# Editing a nanobody against Roseivirga pacifica uridine kinase

Target, uridine kinase from Roseivirga pacifica: MAKLILIGGISRSGKSSLAQYLAQHLPHATHIDQDEFVLPVHQIPKINDRTDWETPESIDWQQLIAKVKESLNNHSYVLLEGIFAFQNEALNDQADLKVMLKLPKEEFLVKRRKEQRWGEEPEWFLEHVWKANLIHCNPHQTTIDLTFNGIQPNEFSKIQDKIELLP

Starting nanobody: QVQLVESGGGLVQSGDSLRLSCTASGRIPRTTQFGWYRQAPGKRRELVADITIRGSTIYADSVKGRFTISRDNTKDTVYLQMNSLKPEDTAVYYCNAQARFFTTGYWGKGTQVTVSS

In silico complex, binder last:
């Protein structure tokens, strides 16, 4: 009855914008942002004395899965988005639609470098983020239903249409 | 730019309570985690408590059961309720903010807590 939509892809690929659009245009829909379910910082692995936010081990999966289950009981559509959207087997099995948002590396780098509100990120870290995102956004032995490379806002309605046709 | 401003420190007696506050100004990411650290003279800065945007917490063993961290996301403010204070809690207490977009974090200037016996 309730539909679970997984939206995955690398940082800056448009996942949050798509999820917000769908939550606004689908009846009784809610948006779950995976990034809100990070573990306390001291439980997250380090890389070169920096917190490695770019690994699935940064996520409190127990709380995230509990939120998804609660939301499916209370909504018609649940949009879960995040870099690690496809990294949990139970969520993959439960999903009614899986959407992958890709982004060319150069476009990722341009967008990431512009986001320097908190200080500059060194080049070795940008490479780590890219490699980790590429590795971890890929599905964990599951198929993806829709893939976009550099999605534009005028394509969001195509995804909405597909969701509304789900049995 | 982010600025973290602590308040609420002071001189108290053993067994007293204090409540520290830290307010972040400027643009902060939604995923910002706040923490309280402390540094006594001649010692390394140590974690006291940490809290995520959804309220998950970690406490140092030395403060469990006595200190409580909390946050008000509408005000970008984090609190540390310190009960049953001991002379060993005497330190400068620092607010820290960390998020996905900055790996070194931001630090407040600190507030002095002094607990006399």

Residues are numbered sequentially along each chain, not by an antibody scheme. All structures and binding effects here were computed, not measured.

The site combined an acidic patch on the target (Asp33, Asp35, Glu36), the neighboring stretch from Phe37 to Gln43, and loops bearing Trp53 and Trp118. The nanobody's CDR1 reached the acidic patch, CDR2 lay along Glu36 and Pro40, and CDR3 met both tryptophans. Framework residues touched the target's His42. The starting nanobody served as the first lead.

## 1. A99S

The first mutant changed CDR3 Ala99, which only grazed the target's Trp53. Grafting A99S onto the starting nanobody improved its predicted grip, and the mutant became the current lead.

Ser99 hydrogen-bonded through its backbone to Trp53, while the binder's Thr103 gained a backbone bond to the target's Thr51. Since alanine has the same backbone, serine probably helped by settling the loop's position.

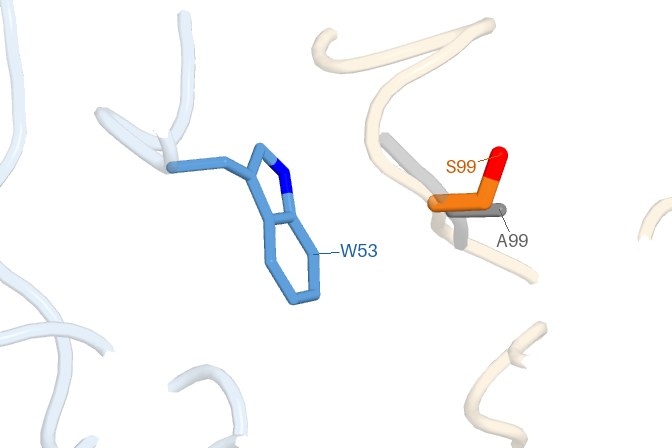
A99S beside the target's Trp53, with the old side chain gray, the new one orange and target residues blue. Only one of the repeated predictions is pictured each time, with dashes for its possible hydrogen bonds; only those that persist from model to model count as bonds in the text.

## 2. T52I and S99Y

CDR2 Thr52 rested against the target's Pro40, and Ser99 made the backbone bond to Trp53. Variant T52I/S99Y behaved as a severely compromised binder in the predictions.

No reliable binding arrangement emerged. Tyrosine may have been too bulky for a position that had accepted alanine and serine, but isoleucine could also have been responsible.

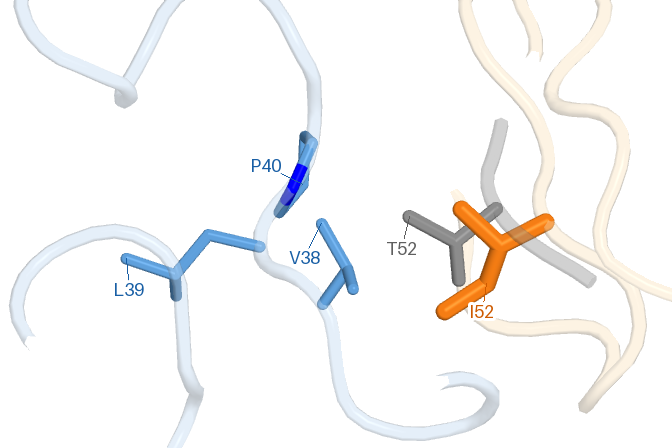
T52I beside the target's Val38, Leu39 and Pro40.

## 3. I28H

CDR1 Ile28 made only marginal contact with the target's Trp118. With I28H, predicted binding weakened sharply.

The nanobody could not be placed with confidence. So slight a contact does not explain the loss; perhaps isoleucine supported the shape of CDR1.

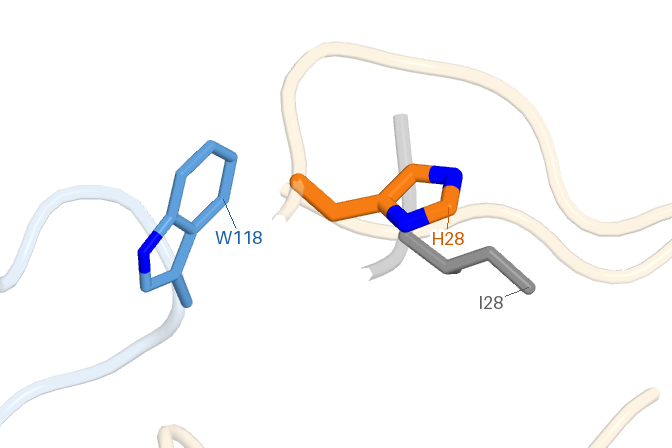
I28H near the target's Trp118.

## 4. R100P and F101I

In CDR3, Arg100 formed salt bridges with the target's Asp35 and Glu54 and lay against Trp53, though near the like-charged Arg112. Phe101 touched the target's Trp118. Together, R100P and F101I were predicted to be highly detrimental to binding.

The complex had no dependable geometry. Proline removes the charge and constrains the backbone, while isoleucine removes an aromatic ring, so either could have undone the fit.

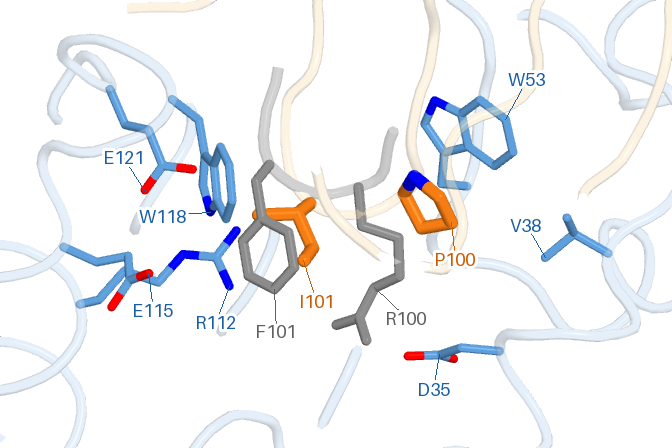
R100P and F101I with target residues including Asp35, Trp53, Arg112 and Trp118.

## 5. I53Y and S56T

In CDR2, Ile53 leaned on the target's Glu36, and Ser56 hydrogen-bonded to Gln63. Our calculations indicated that I53Y with S56T favored complex formation, and both edits joined the current lead.

Tyr53 stayed against Glu36. Thr56 kept the Gln63 bond and also reached Pro40, plausibly through its added methyl group. Several hydrogen bonds elsewhere were lost or rearranged, and neither edit was tested alone, so the gain belonged to the pair.

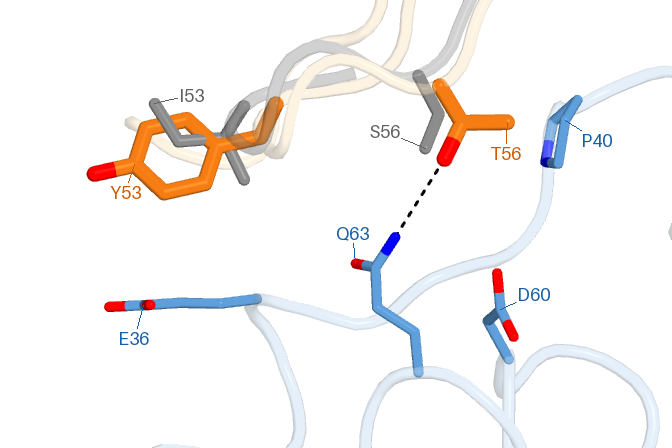
S56T and I53Y with the target's Glu36, Pro40, Asp60 and Gln63.

## 6. R27H

CDR1 Arg27 touched the target's Trp118 and sat close to the positively charged Arg117. Grafting R27H onto the current lead left its predicted grip about the same, and the edit was not kept.

His27 made a backbone hydrogen bond to Trp118. Relief from charge repulsion may have been offset by lost side-chain packing.

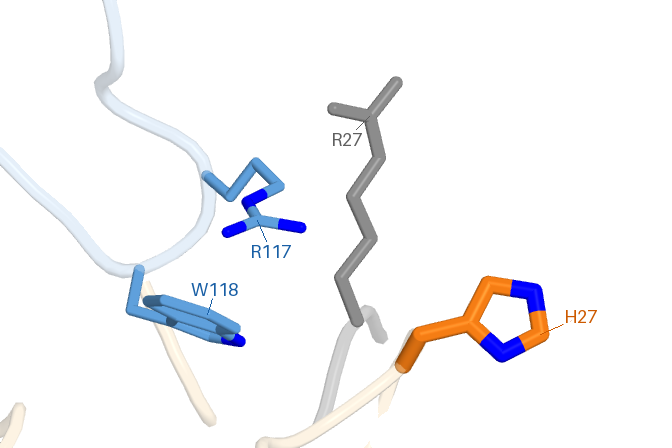
R27H beside the target's Arg117 and Trp118.

## 7. D50G, Y53F, I58N and R100N

In CDR2, Asp50 hydrogen-bonded to the target's His42, Tyr53 touched Glu36, and Ile58 touched Pro40. CDR3 Arg100 held its salt bridges. This variant behaved as a compromised binder in the modelling.

Phe53 preserved the Glu36 contact, but Gly50 had no lasting partner and Asn58 only skimmed Pro40 and His42. Asn100 retained Trp53 without the salt bridges. Lost charge pairing was a plausible cause, though not an isolated one.

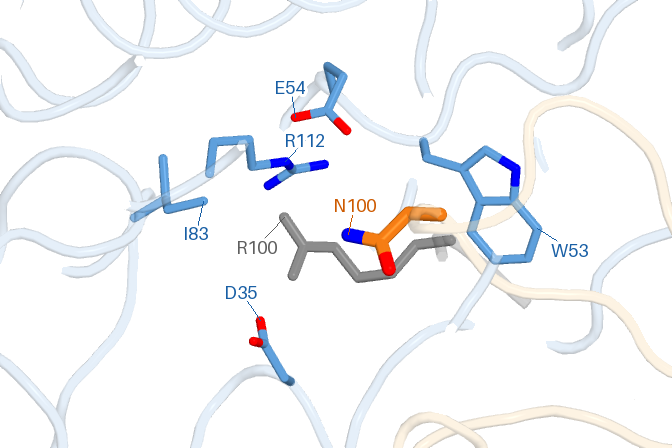
R100N with target residues including Asp35, Trp53 and Glu54.

## 8. D50I, R54K, I58L and R100M

Asp50, Ile58 and Arg100 began as in the previous mutant. CDR2 Arg54 lay on the target's Glu36 and Phe37, salt-bridging the former and hydrogen-bonding to Gln63 near Lys67. With these edits, computed binding weakened.

Lys54 kept the salt bridge but not the Gln63 bond, and Leu58 still met Pro40. Ile50 touched Pro40 and His42, but neither it nor the binder's Tyr37 hydrogen-bonded to that histidine. Met100 touched Asp35 and Trp53 without a charge. Nonpolar contact apparently failed to replace the polar interactions.

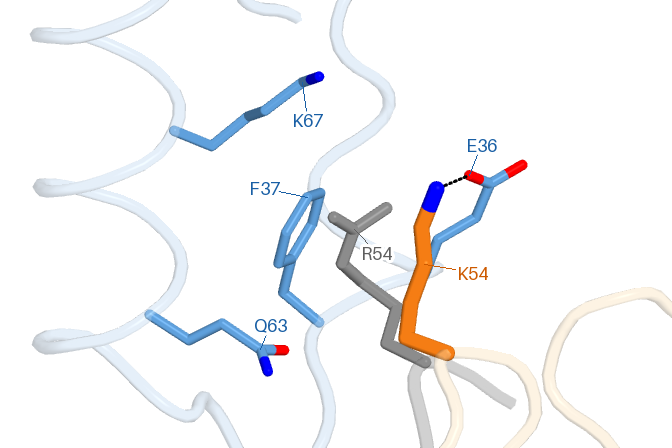
R54K with the target's Glu36, Phe37, Gln63 and Lys67.

## 9. Q98D

CDR3 Gln98 nestled against the target's Val41 and Trp53. Relative to the current lead, Q98D was expected to be detrimental to binding.

Asp98 kept Trp53 but no longer reached Val41. A shorter, charged side chain probably suited these hydrophobic neighbors poorly.

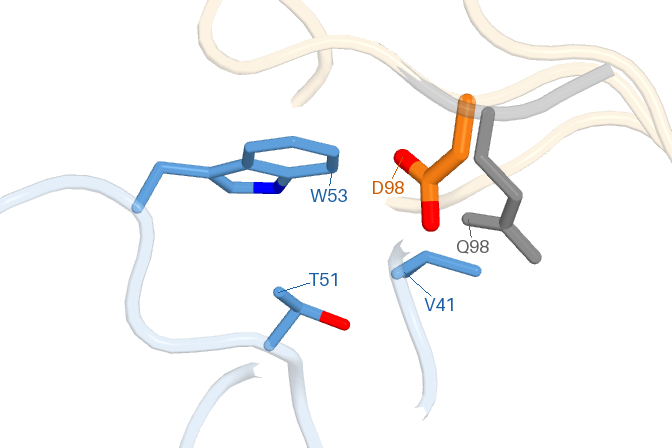
Q98D with the target's Val41, Thr51 and Trp53.

## 10. Q33N

CDR1 Gln33 hydrogen-bonded to the target backbone at Leu39 and Val41 and touched Pro40, Val41 and Trp53. Our calculations indicated that Q33N was roughly neutral toward complex formation, so the current lead stood.

Asn33 retained the Leu39 bond and contact with Val41. The binder's Asp50 took over bonding to the Val41 backbone, which may have compensated for the shorter amide.

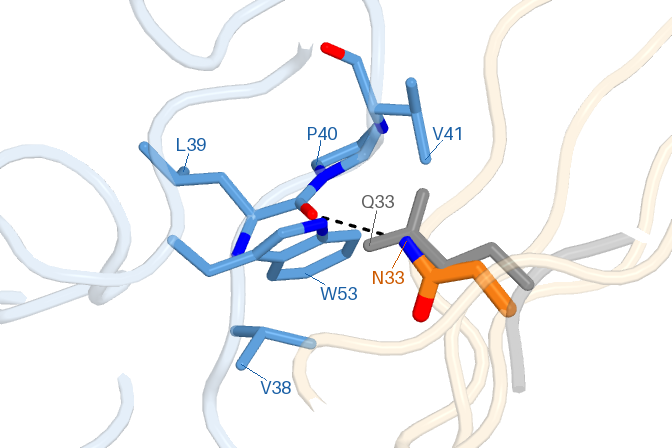
Q33N with target residues including Leu39, Val41 and Trp53.

## 11. P29Y, Q33V, T56W and I58H

In CDR1, Pro29 lay on the target's Trp118, and Gln33 bonded to the Leu39 and Val41 backbone. CDR2 Thr56 and Ile58 both touched Pro40, with Thr56 also bonding to Gln63. Grafting these edits onto the current lead greatly loosened its predicted grip.

No trustworthy arrangement was found. Valine cannot make the amide's hydrogen bonds, and the larger rings may have crowded the interface, but the effects could not be separated.

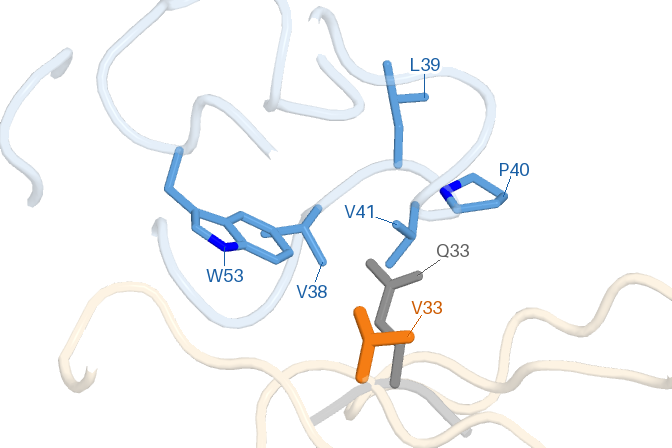
Q33V with target residues including Leu39, Pro40 and Val41.

## 12. R30S and Q98D

CDR1 Arg30 formed salt bridges with the target's Asp33 and Glu36, while Gln98 touched Val41 and Trp53. Variant R30S/Q98D was modelled as a compromised binder.

Ser30 found no stable partner. Asp98 gained a hydrogen bond to the target's Thr51 but again lost Val41. Because Q98D had been unfavorable alone, this mutant said little about R30S.

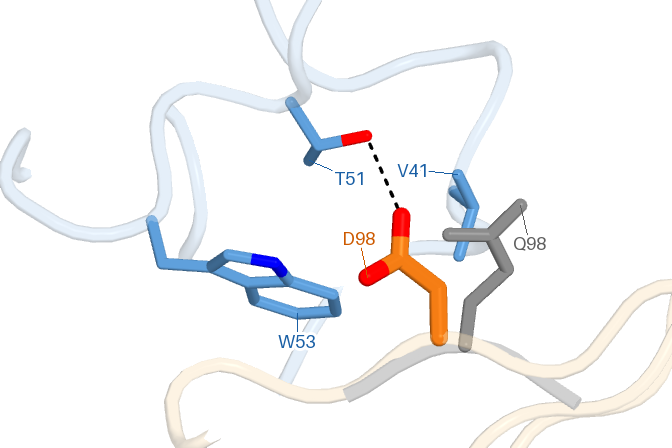
Q98D near the target's Val41, Thr51 and Trp53.

## 13. R30S, I58N, Q98E and T104G

The binder's Arg30 paired with the acidic patch, Ile58 touched Pro40, and Gln98 touched Val41 and Trp53. CDR3 Thr104 just brushed the target's Arg50. With these edits, predicted binding weakened.

Ser30 again lacked a partner, Asn58 shifted to His42, and Gly104 remained marginal. Glu98 kept Val41 but lost Trp53, and the binder's Tyr37 lost its bond to His42. The result fitted a dislike of acid at position 98, without proving it.

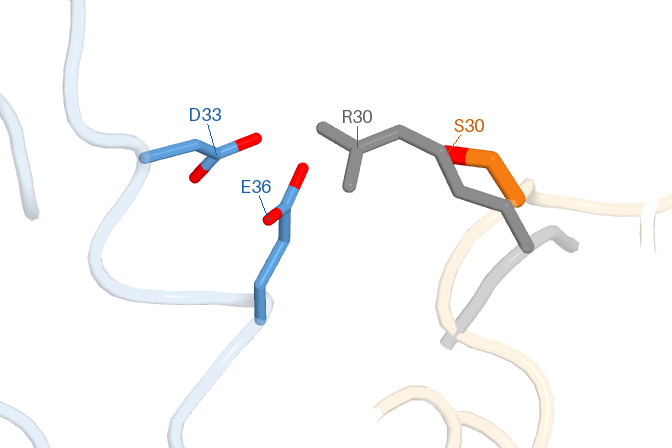
R30S beside the target's Asp33 and Glu36.

## 14. T104E

CDR3 Thr104 sat at the interface's edge, scarcely meeting the target's Arg50. T104E was predicted to be about neutral for binding and was not kept.

Glu104 made no persistent target contact, so the edit probably gave up little and added little.

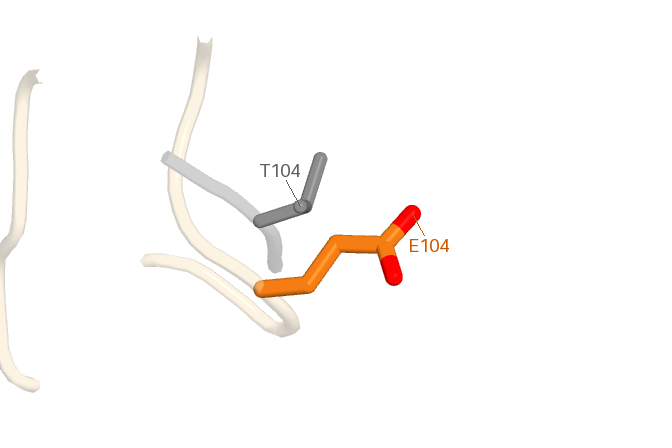
T104E, with no target residue close enough to be drawn.

## 15. R30S, T31S, Q33N and T104E

In CDR1, Arg30 paired with the target's Asp33 and Glu36, Thr31 touched Asp35 and Glu36, and Gln33 bonded to the Leu39 and Val41 backbone. Thr104 lay marginally against the target's Arg50. Our calculations indicated that this combination favored complex formation, and it became the current lead.

Ser30 now hydrogen-bonded to the target's Asp33, Ser31 touched Asp35, and Asn33 held Leu39. Glu104 formed a salt bridge with the target's Arg50. The binder's Asp50 switched from His42 to the Val41 backbone, and its Arg54 lost the Gln63 bond.

Q33N and T104E had each been neutral alone, and R30S had appeared only in unfavorable combinations. Smaller CDR1 side chains may have let the nanobody seat differently, but no single edit could be credited.

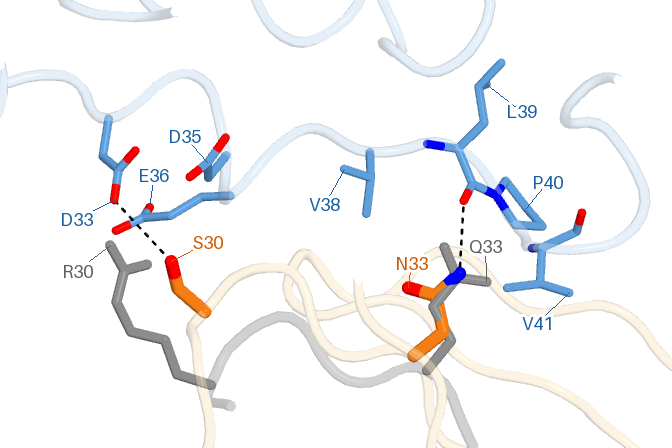
Q33N and R30S with target residues including Asp33, Glu36, Leu39 and Val41.

## 16. R54F and Y106L

CDR2 Arg54 touched the target's Glu36, Phe37 and Gln63, salt-bridging Glu36. CDR3 Tyr106 hydrogen-bonded to the backbone of the target's Trp118. Grafting R54F and Y106L onto the current lead loosened its predicted grip.

Phe54 still lay on Glu36 and Phe37 but could not pair charges, and Leu106 lost contact. Either missing polar interaction could explain the decline.

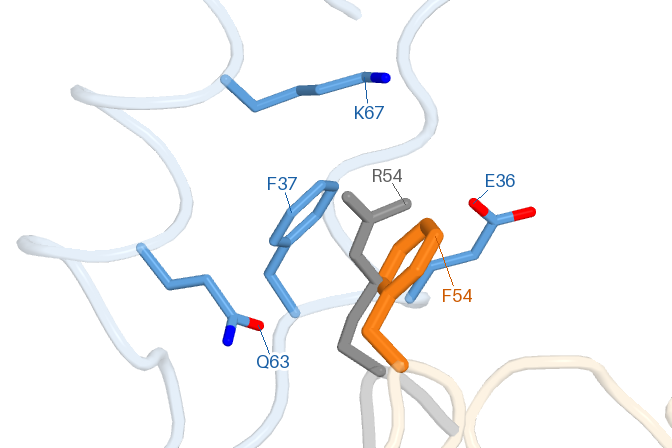
R54F with the target's Glu36, Phe37, Gln63 and Lys67.

## The final design

Mutant 15 was the best overall, carrying R30S, T31S, Q33N, I53Y, S56T, A99S and T104E. It was predicted to bind far better than the starting nanobody, with moderate confidence in the modelled interface.

Final sequence: QVQLVESGGGLVQSGDSLRLSCTASGRIPSSTNFGWYRQAPGKRRELVADITYRGTTIYADSVKGRFTISRDNTKDTVYLQMNSLKPEDTAVYYCNAQSRFFTEGYWGKGTQVTVSS

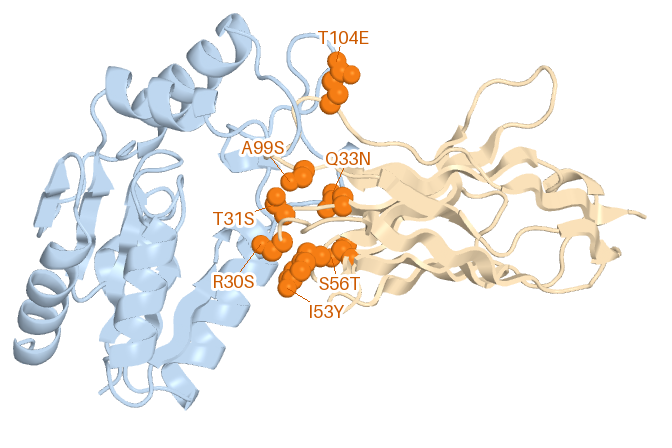
The final complex, with the target pale blue, the binder pale orange and side chains that differ from the start as orange spheres.

## What this target wants from a binder

The predictions favored arginine at binder positions 100 and 54, facing the target's Asp35, Glu54 and Glu36, although these were only replaced alongside other edits. Around the target's Trp53 and Val41, they favored a small serine at binder position 99 and an uncharged glutamine at 98. An amide at binder position 33 suited the Leu39 backbone, and serines at 30 and 31 worked in combination with Asn33 and Glu104.

In the best model, the binder's Thr52, Thr56 and Ile58 covered Pro40, Tyr53 met Glu36, and Tyr37 and Leu47 held His42. Its Pro29, Phe101 and Phe102 lay against Trp118, with Tyr106 bonding to that residue's backbone.

The predictions argued against acids at binder position 98 and histidine at 28. Less certainly, they disfavored proline at 100, bulky rings at 29, 56 or 99, and trading polar partners for purely hydrophobic contact.